Engineer: The target is an RbsD/FucU family protein from Kallipyga.

Target sequence: MLRGIPSTISSDLLKAMADMGHGDLIVVADHFYPPYSKSPNARSIQAKGMNCATLIGDMLKLFPLDADFSEYPVLCMVPDGSGKEALMDQTAAQDVIEKVIENGYSESSIGAIERSKFYDLAAQAFATVCTSEQEPYGCFILKKGVN

Starting minibinder: SKAFEKALEKFFKALAKGDKRFLRYLQRRFKRFLAAAAKGAKKRGFSEKEEILFRMRELYEVMDHWAKRKFPGYYKRFLREFKKFEKDVLKLVQ

Computed backbone of the complex, before any changes:
Amino acid sequence: MLRGIPSTISSDLLKAMADMGHGDLIVVADHFYPPYSKSPNARSIQAKGMNCATLIGDMLKLFPLDADFSEYPVLCMVPDGSGKEALMDQTAAQDVIEKVIENGYSESSIGAIERSKFYDLAAQAFATVCTSEQEPYGCFILKKGVN
Amino acid sequence: SKAFEKALEKFFKALAKGDKRFLRYLQRRFKRFLAAAAKGAKKRGFSEKEEILFRMRELYEVMDHWAKRKFPGYYKRFLREFKKFEKDVLKLVQ
Repeated sequence: MLRGIPSTISSDLLKAMADMGHGDLIVVADHFYPPYSKSPNARSIQAKGMNCATLIGDMLKLFPLDADFSEYPVLCMVPDGSGKEALMDQTAAQDVIEKVIENGYSESSIGAIERSKFYDLAAQAFATVCTSEQEPYGCFILKKGVN
Repeated sequence: SKAFEKALEKFFKALAKGDKRFLRYLQRRFKRFLAAAAKGAKKRGFSEKEEILFRMRELYEVMDHWAKRKFPGYYKRFLREFKKFEKDVLKLVQ
């Protein structure tokens, strides 16, 4: 156990976040997410026993979001045909949004992405973190910024 | 901060216009968000005045999107009552 590192952050996740470059993507996914078929080139990291908001909140203590160079450094999955308004009905997304705001980012850093387009973008992910999140559409993409 | 909370409660009550169930919804939904915004403002090193303005701006952004889409029958009232709330908040930071 390292001092200053949240206990929710595994050694594999810590290494992945450190190895990621500016603009690299990491998926934080619900327990239904198929990491090998949707992100075949990504490291697959298990975070069993955690929901997405708890993990993302702790990740953001270490992981800078690309708020200066990207429109939406945080993308939240929504059903196809939906927009950002769908997030109001998604408890997991609302909890993640609160963590993003708590870490000093604006609500404008949050975007919605339709499930089908989420998978297209996730194919480019550096790593996928599979959580125990049970809510449908409880999947997120974070884009790493600069320190 | 007591003055901001008083202005916020006045705004929620005016928006709800006697609908106690809707008032409780507004209080539950948005006070949690505003607490998160206050923590974020402190992390950014904002002064008390800057924090108050930041919380108000973030509340507008989330409520404008939500009211327009989820509560369209309240949207015009939201805009009117938010302007009154904004005036109250701006007096706190002068």

Analyst: All structures and binding effects here are computed predictions, not measurements.

Engineer: The first trial is R69H, in the binder's third helix. What happens?

Analyst: Predicted binding is about unchanged, so the starting sequence remains the working design. Arg69 lies against target Glu85 and forms a salt bridge with it. Histidine keeps only the packing, which suggests that this bridge is dispensable.

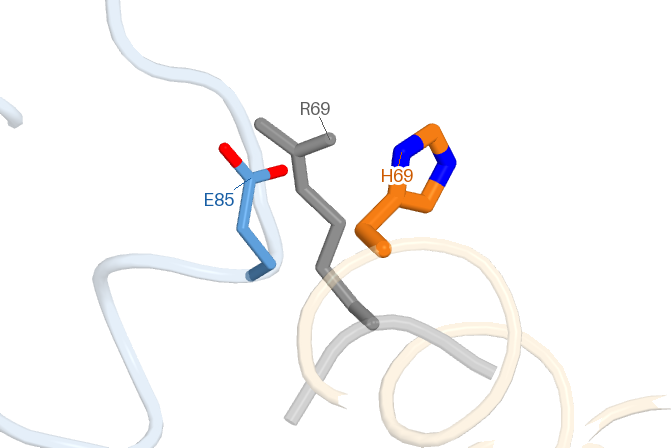
R69H beside target Glu85, with the old side chain gray, the new one orange and target residues blue. Only one of the repeated predictions is pictured each time, with dashes for its possible hydrogen bonds; the discussion ignores those that don't recur across predictions.

Engineer: What about G40K+R69E?

Analyst: That is a poorer predicted binder, with no reliable placement on the target. Gly40, in the second helix, grazes target Ile101, Glu102 and Gly104, where lysine may not fit. Glu69 could also repel target Glu85. Either edit might be responsible.

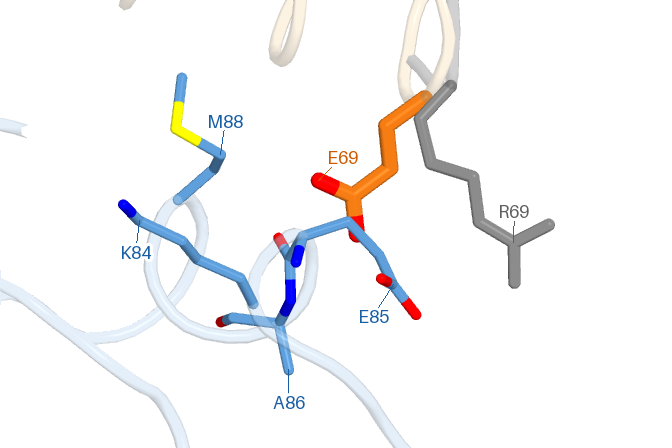
R69E overlaid on the earlier pose, near target Lys84, Glu85 and Met88.

Engineer: And F46W+E61Q?

Analyst: This gives a better predicted binder and becomes the working design. Loop position 46 makes no steady target contact with either side chain. In the third helix, Glu61 only brushes target Glu107, whereas Gln61 hydrogen-bonds to the backbone of target Ser108. Binder Arg44 also gains a hydrogen bond to the target's Gly104 backbone. Removing a negative charge near Glu107 plausibly helps, though neither edit is tested alone.

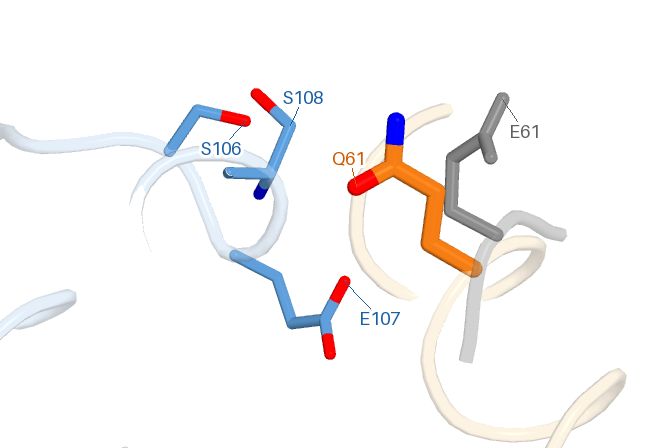
E61Q beside target Ser106, Glu107 and Ser108.

Engineer: How does R32Y+K39H fare?

Analyst: It is a far poorer predicted binder, and its pose is uncertain. In the second helix, Arg32 forms salt bridges with target Asp95 and Glu98, while Lys39 rests against target Glu102. Tyrosine and mostly neutral histidine probably leave this acidic stretch short of positive partners.

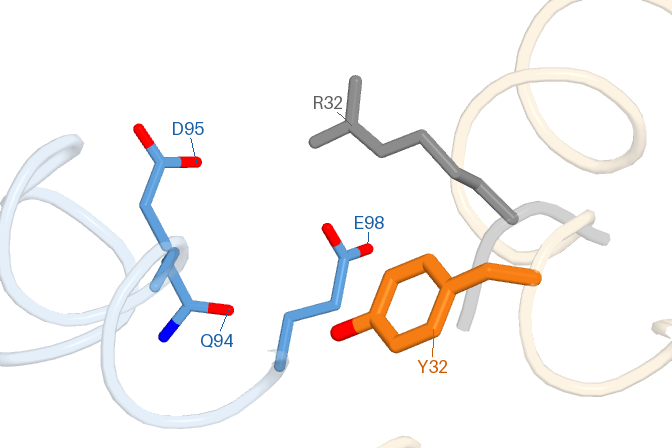
R32Y overlaid on the earlier pose, near target Gln94, Asp95 and Glu98.

Engineer: What does A37V+E58K do?

Analyst: The result is a much poorer predicted binder, without a dependable pose. Ala37, in the second helix, lightly touches target Ile101, so valine may crowd it. Glu58, in the third, hydrogen-bonds to target Ser106 and the Glu107 backbone. Lysine cannot accept hydrogen bonds as a carboxylate does, so positive charge need not suit every part of this acidic surface.

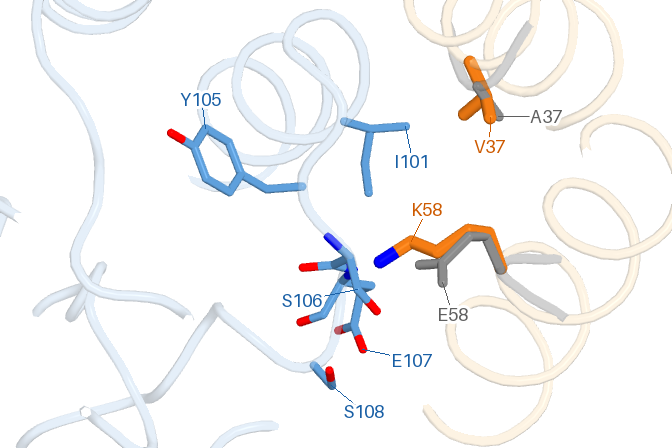
E58K and A37V overlaid on the earlier pose, near target Ile101, Ser106 and Glu107.

Engineer: And F54Y, in the third helix?

Analyst: That edit alone makes a far poorer predicted binder. Phe54 just reaches target Tyr105, and the variant has no trustworthy pose. So light a contact does not explain the loss, though the added hydroxyl may lack room or a polar partner.

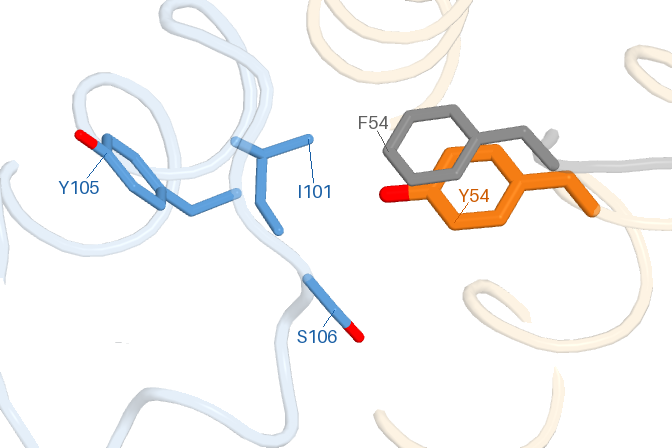
F54Y near target Ile101, Tyr105 and Ser106.

Engineer: What comes of F33I+K43R, both in the second helix?

Analyst: A far better predicted binder, which becomes the working design. Lys43 packs against and hydrogen-bonds to target Asn103. Arg43 keeps both interactions and also reaches target Lys61, lying against it and hydrogen-bonding to its backbone. Ile33 touches target Ile101 less than Phe33 does, while binder Phe54 gains packing with target Ile101 and Gly104, and binder Glu58 with Ile101. Arginine's broad hydrogen-bonding tip and a closer fit around the smaller isoleucine could both contribute.

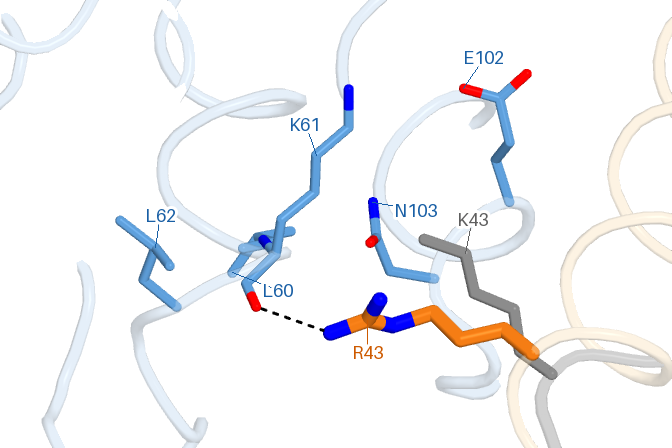
K43R beside target Lys61, Glu102 and Asn103.

Engineer: What about E58I+Q61L?

Analyst: The pair yields a much poorer predicted binder that cannot be placed with confidence. Glu58 hydrogen-bonds to target Ser106 and the Glu107 backbone, and Gln61 to the target's Ser108 backbone. Hydrocarbon side chains cannot make these bonds and may bury polar groups without partners.

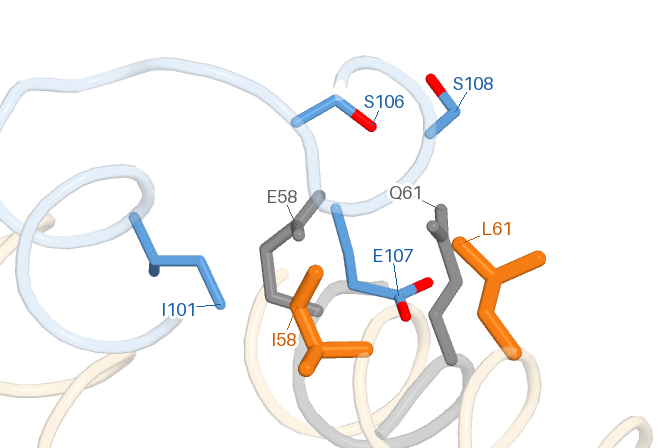
E58I and Q61L near target Ile101, Ser106, Glu107 and Ser108.

Engineer: How about R43Q+R44N?

Analyst: It is a far poorer predicted binder. Gln43 loses target Lys61 and only skims Glu102 and Asn103. Asn44 hydrogen-bonds to the target's Asn103 backbone, replacing arginine's bond and packing with Gly104. Binder Ile33 and Trp46 gain packing, but Gln61 loses its bond to target Ser108, and Arg69 its contact with target Met88. The shorter, neutral side chains seem unable to hold this end of the interface as well.

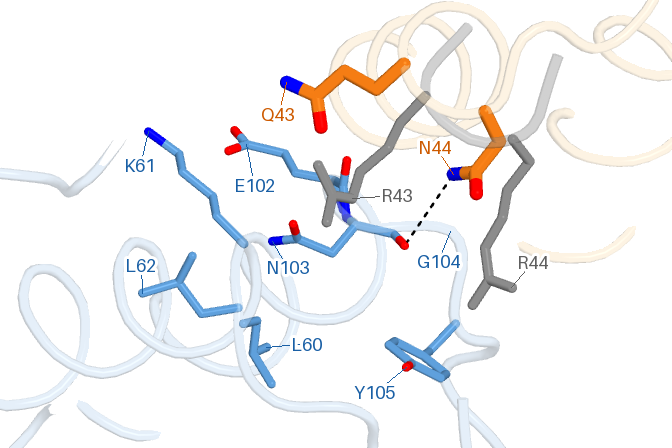
R43Q and R44N near target Lys61, Asn103 and Gly104.

Engineer: And A37W+G40Q?

Analyst: This variant is a much poorer predicted binder, with no settled pose. Ala37 sits at the edge of target Ile101, and Gly40 now comes close enough to target Glu102 for a hydrogen bond between backbones. Added bulk at either position could push the helices apart.

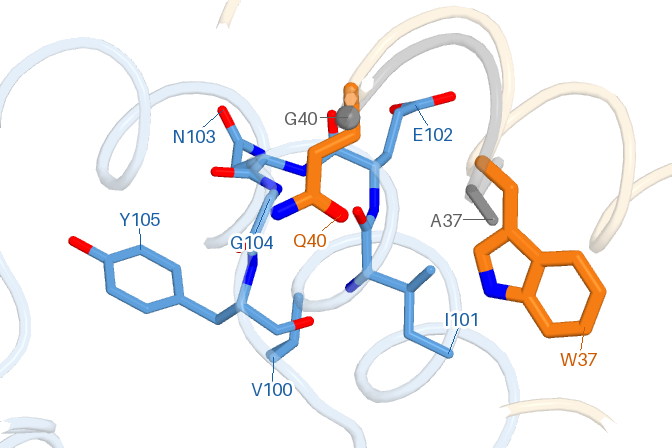
G40Q and A37W overlaid on the earlier pose, near target Ile101, Glu102 and Gly104.

Engineer: What happens with R43E+F54Y?

Analyst: We get a far poorer predicted binder, and no credible pose. Glutamate cannot donate Arg43's hydrogen bond to the target's Lys61 backbone. Phe54 now packs against target Ile101 and Gly104, where a hydroxyl may fit badly. Since F54Y already hurts an earlier design by itself, the cost of R43E remains unclear.

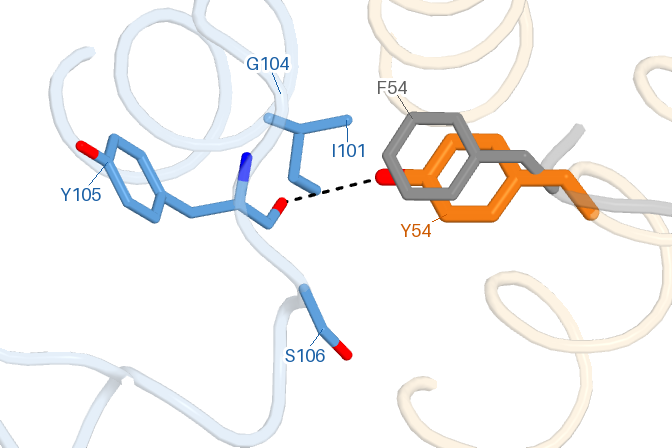
F54Y near target Ile101, Gly104 and Tyr105.

Engineer: And G40S+R69F?

Analyst: That makes a much poorer predicted binder, whose position is unresolved. Even serine might disturb Gly40's close approach to target Glu102. Arg69 now packs against target Glu85 and Met88 and forms a salt bridge with Asp89, which phenylalanine cannot supply. The two effects cannot be separated.

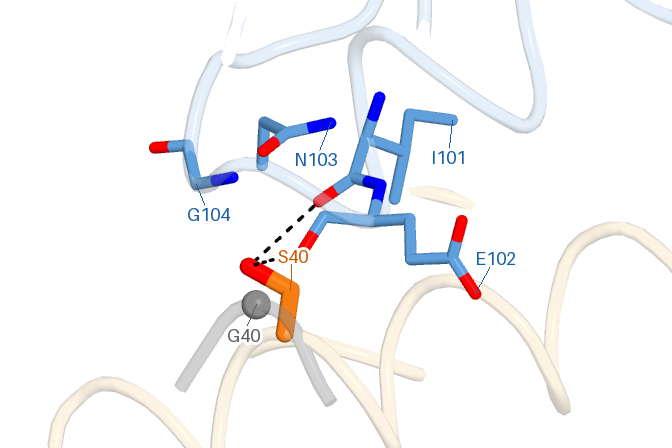
G40S beside target Ile101, Glu102, Asn103 and Gly104.

Engineer: What does A36F do in the second helix?

Analyst: By itself it produces a far poorer predicted binder, lacking a reliable pose. Ala36 nestles against target Ile101 and Glu102. That space probably holds a methyl group comfortably but not an aromatic ring.

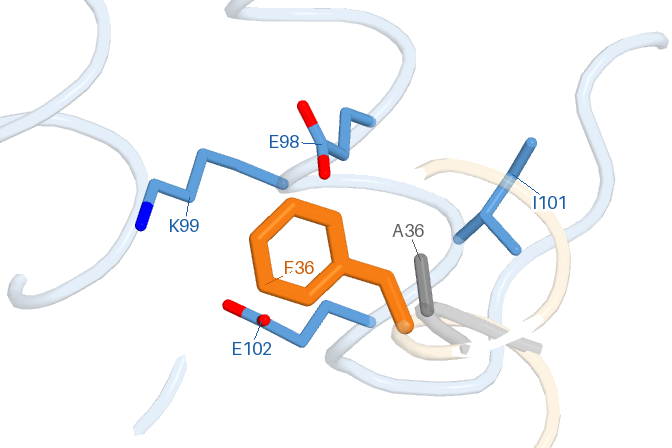
A36F overlaid on the earlier pose, near target Glu98, Ile101 and Glu102.

Engineer: How does R43F+R44H turn out?

Analyst: As a much poorer predicted binder, with its placement in doubt. The arginines hydrogen-bond to target Lys61, Asn103 and Gly104. Phenylalanine has no side-chain donor and histidine has less reach, so the rings probably cannot rebuild that network.

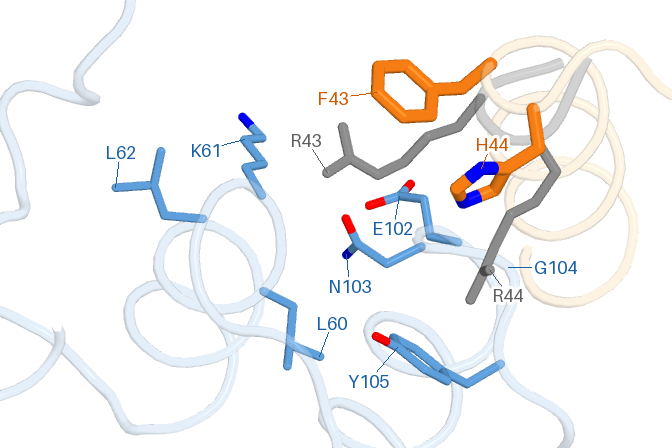
R43F and R44H overlaid on the earlier pose, near target Lys61, Asn103 and Gly104.

Engineer: What about R43A+E58D?

Analyst: This is a far poorer predicted binder, with no convincing pose. Alanine removes the side chain that reaches target Lys61 and Asn103. Aspartate keeps Glu58's charge but is a carbon shorter, and may fall short of target Ser106 and the Glu107 backbone. Either loss could matter.

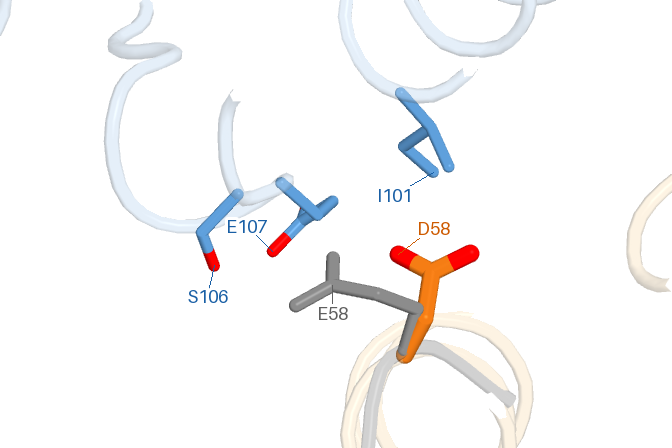
E58D overlaid on the earlier pose, near target Ile101, Ser106 and Glu107.

Engineer: And H65L, in the third helix?

Analyst: It gives a better predicted binder and becomes the working design. His65 packs against target Lys84 and Met88 and hydrogen-bonds to Glu107. Leucine gives up that bond but packs against Lys84, Glu85 and Met88. Binder Ile33 gains contact with target Glu98, while binder Gln61 loses its bond to target Ser108. A nonpolar fit against methionine and the carbon stems of the charged residues seems to outweigh the lost hydrogen bonds.

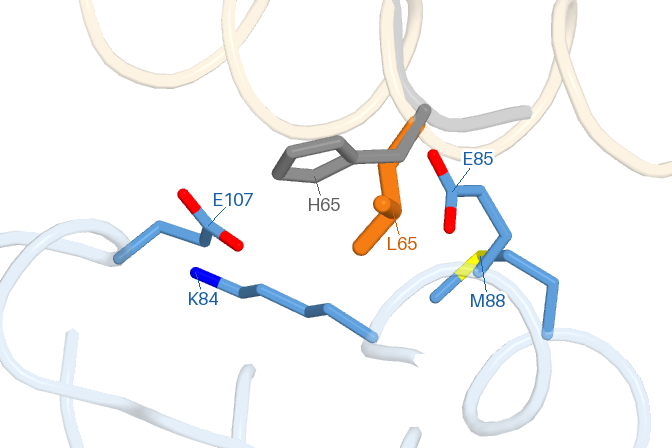
H65L among target Lys84, Glu85, Met88 and Glu107.

Engineer: What does A36V+L65I do?

Analyst: It makes a poorer predicted binder. Val36 adds target Glu98 to alanine's contacts with Ile101 and Glu102, and Ile65 touches the same residues as leucine. However, binder Arg32 loses its salt bridge with target Asp95, and binder Ile33 its packing with Glu98. Branching close to the backbone may shift the fit, and both new residues favor helices less.

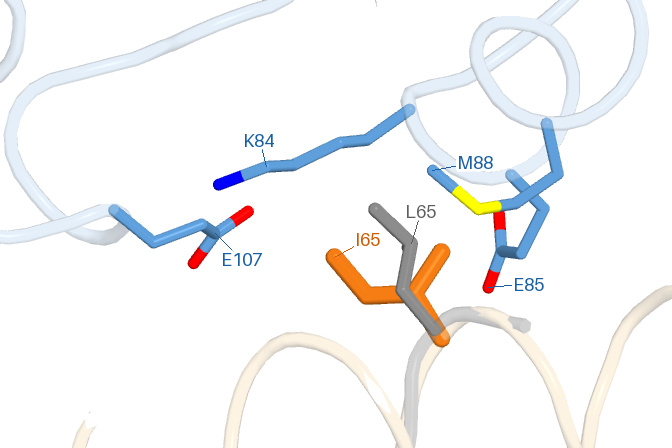
L65I among target Lys84, Glu85, Met88 and Glu107.

Engineer: Which design is best overall?

Analyst: The one carrying F33I+K43R+F46W+E61Q+H65L. It is a far better predicted binder than the start, with a confidently modelled interface.

Final sequence: SKAFEKALEKFFKALAKGDKRFLRYLQRRFKRILAAAAKGAKRRGWSEKEEILFRMRELYQVMDLWAKRKFPGYYKRFLREFKKFEKDVLKLVQ

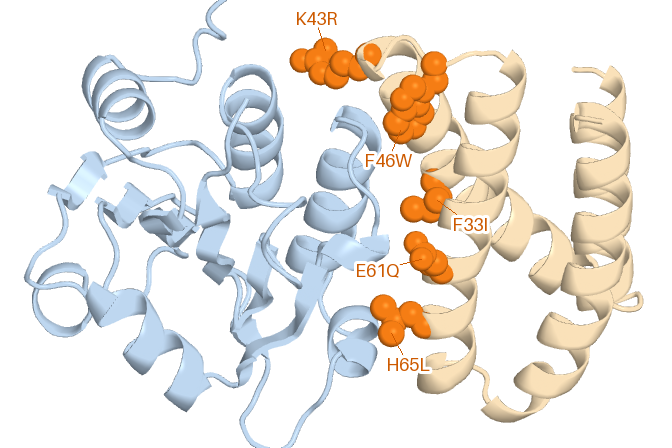
The final complex, with the target pale blue, the binder pale orange and side chains that differ from the start as orange spheres.

Engineer: So what does this target want from a binder?

Analyst: The predictions favor long, positive side chains along the second helix. Arg32 and Lys39 pair with target Asp95, Glu98 and Glu102, while Arg43 and Arg44 reach target Lys61, Asn103 and the following loop. Between them, small Ala36 and Gly40 appear to allow a close approach.

On the third helix, they favor Phe54 against target Ile101, Gly104 and Tyr105, and hydrogen-bonding Glu58 and Gln61 at target Ser106 and Glu107. Leu65 and Trp66 cover target Met88, with Arg69 and Lys70 forming salt bridges to Asp89.

The clearest things to avoid, each tested alone, are a large ring at binder position 36 and a hydroxyl on Phe54. With less certainty, because those edits come in pairs, the predictions also disfavor bulk at 37 and 40, replacing the positive residues at 32, 39, 43 and 44 with neutral ones, and removing the polar groups at 58 and 61.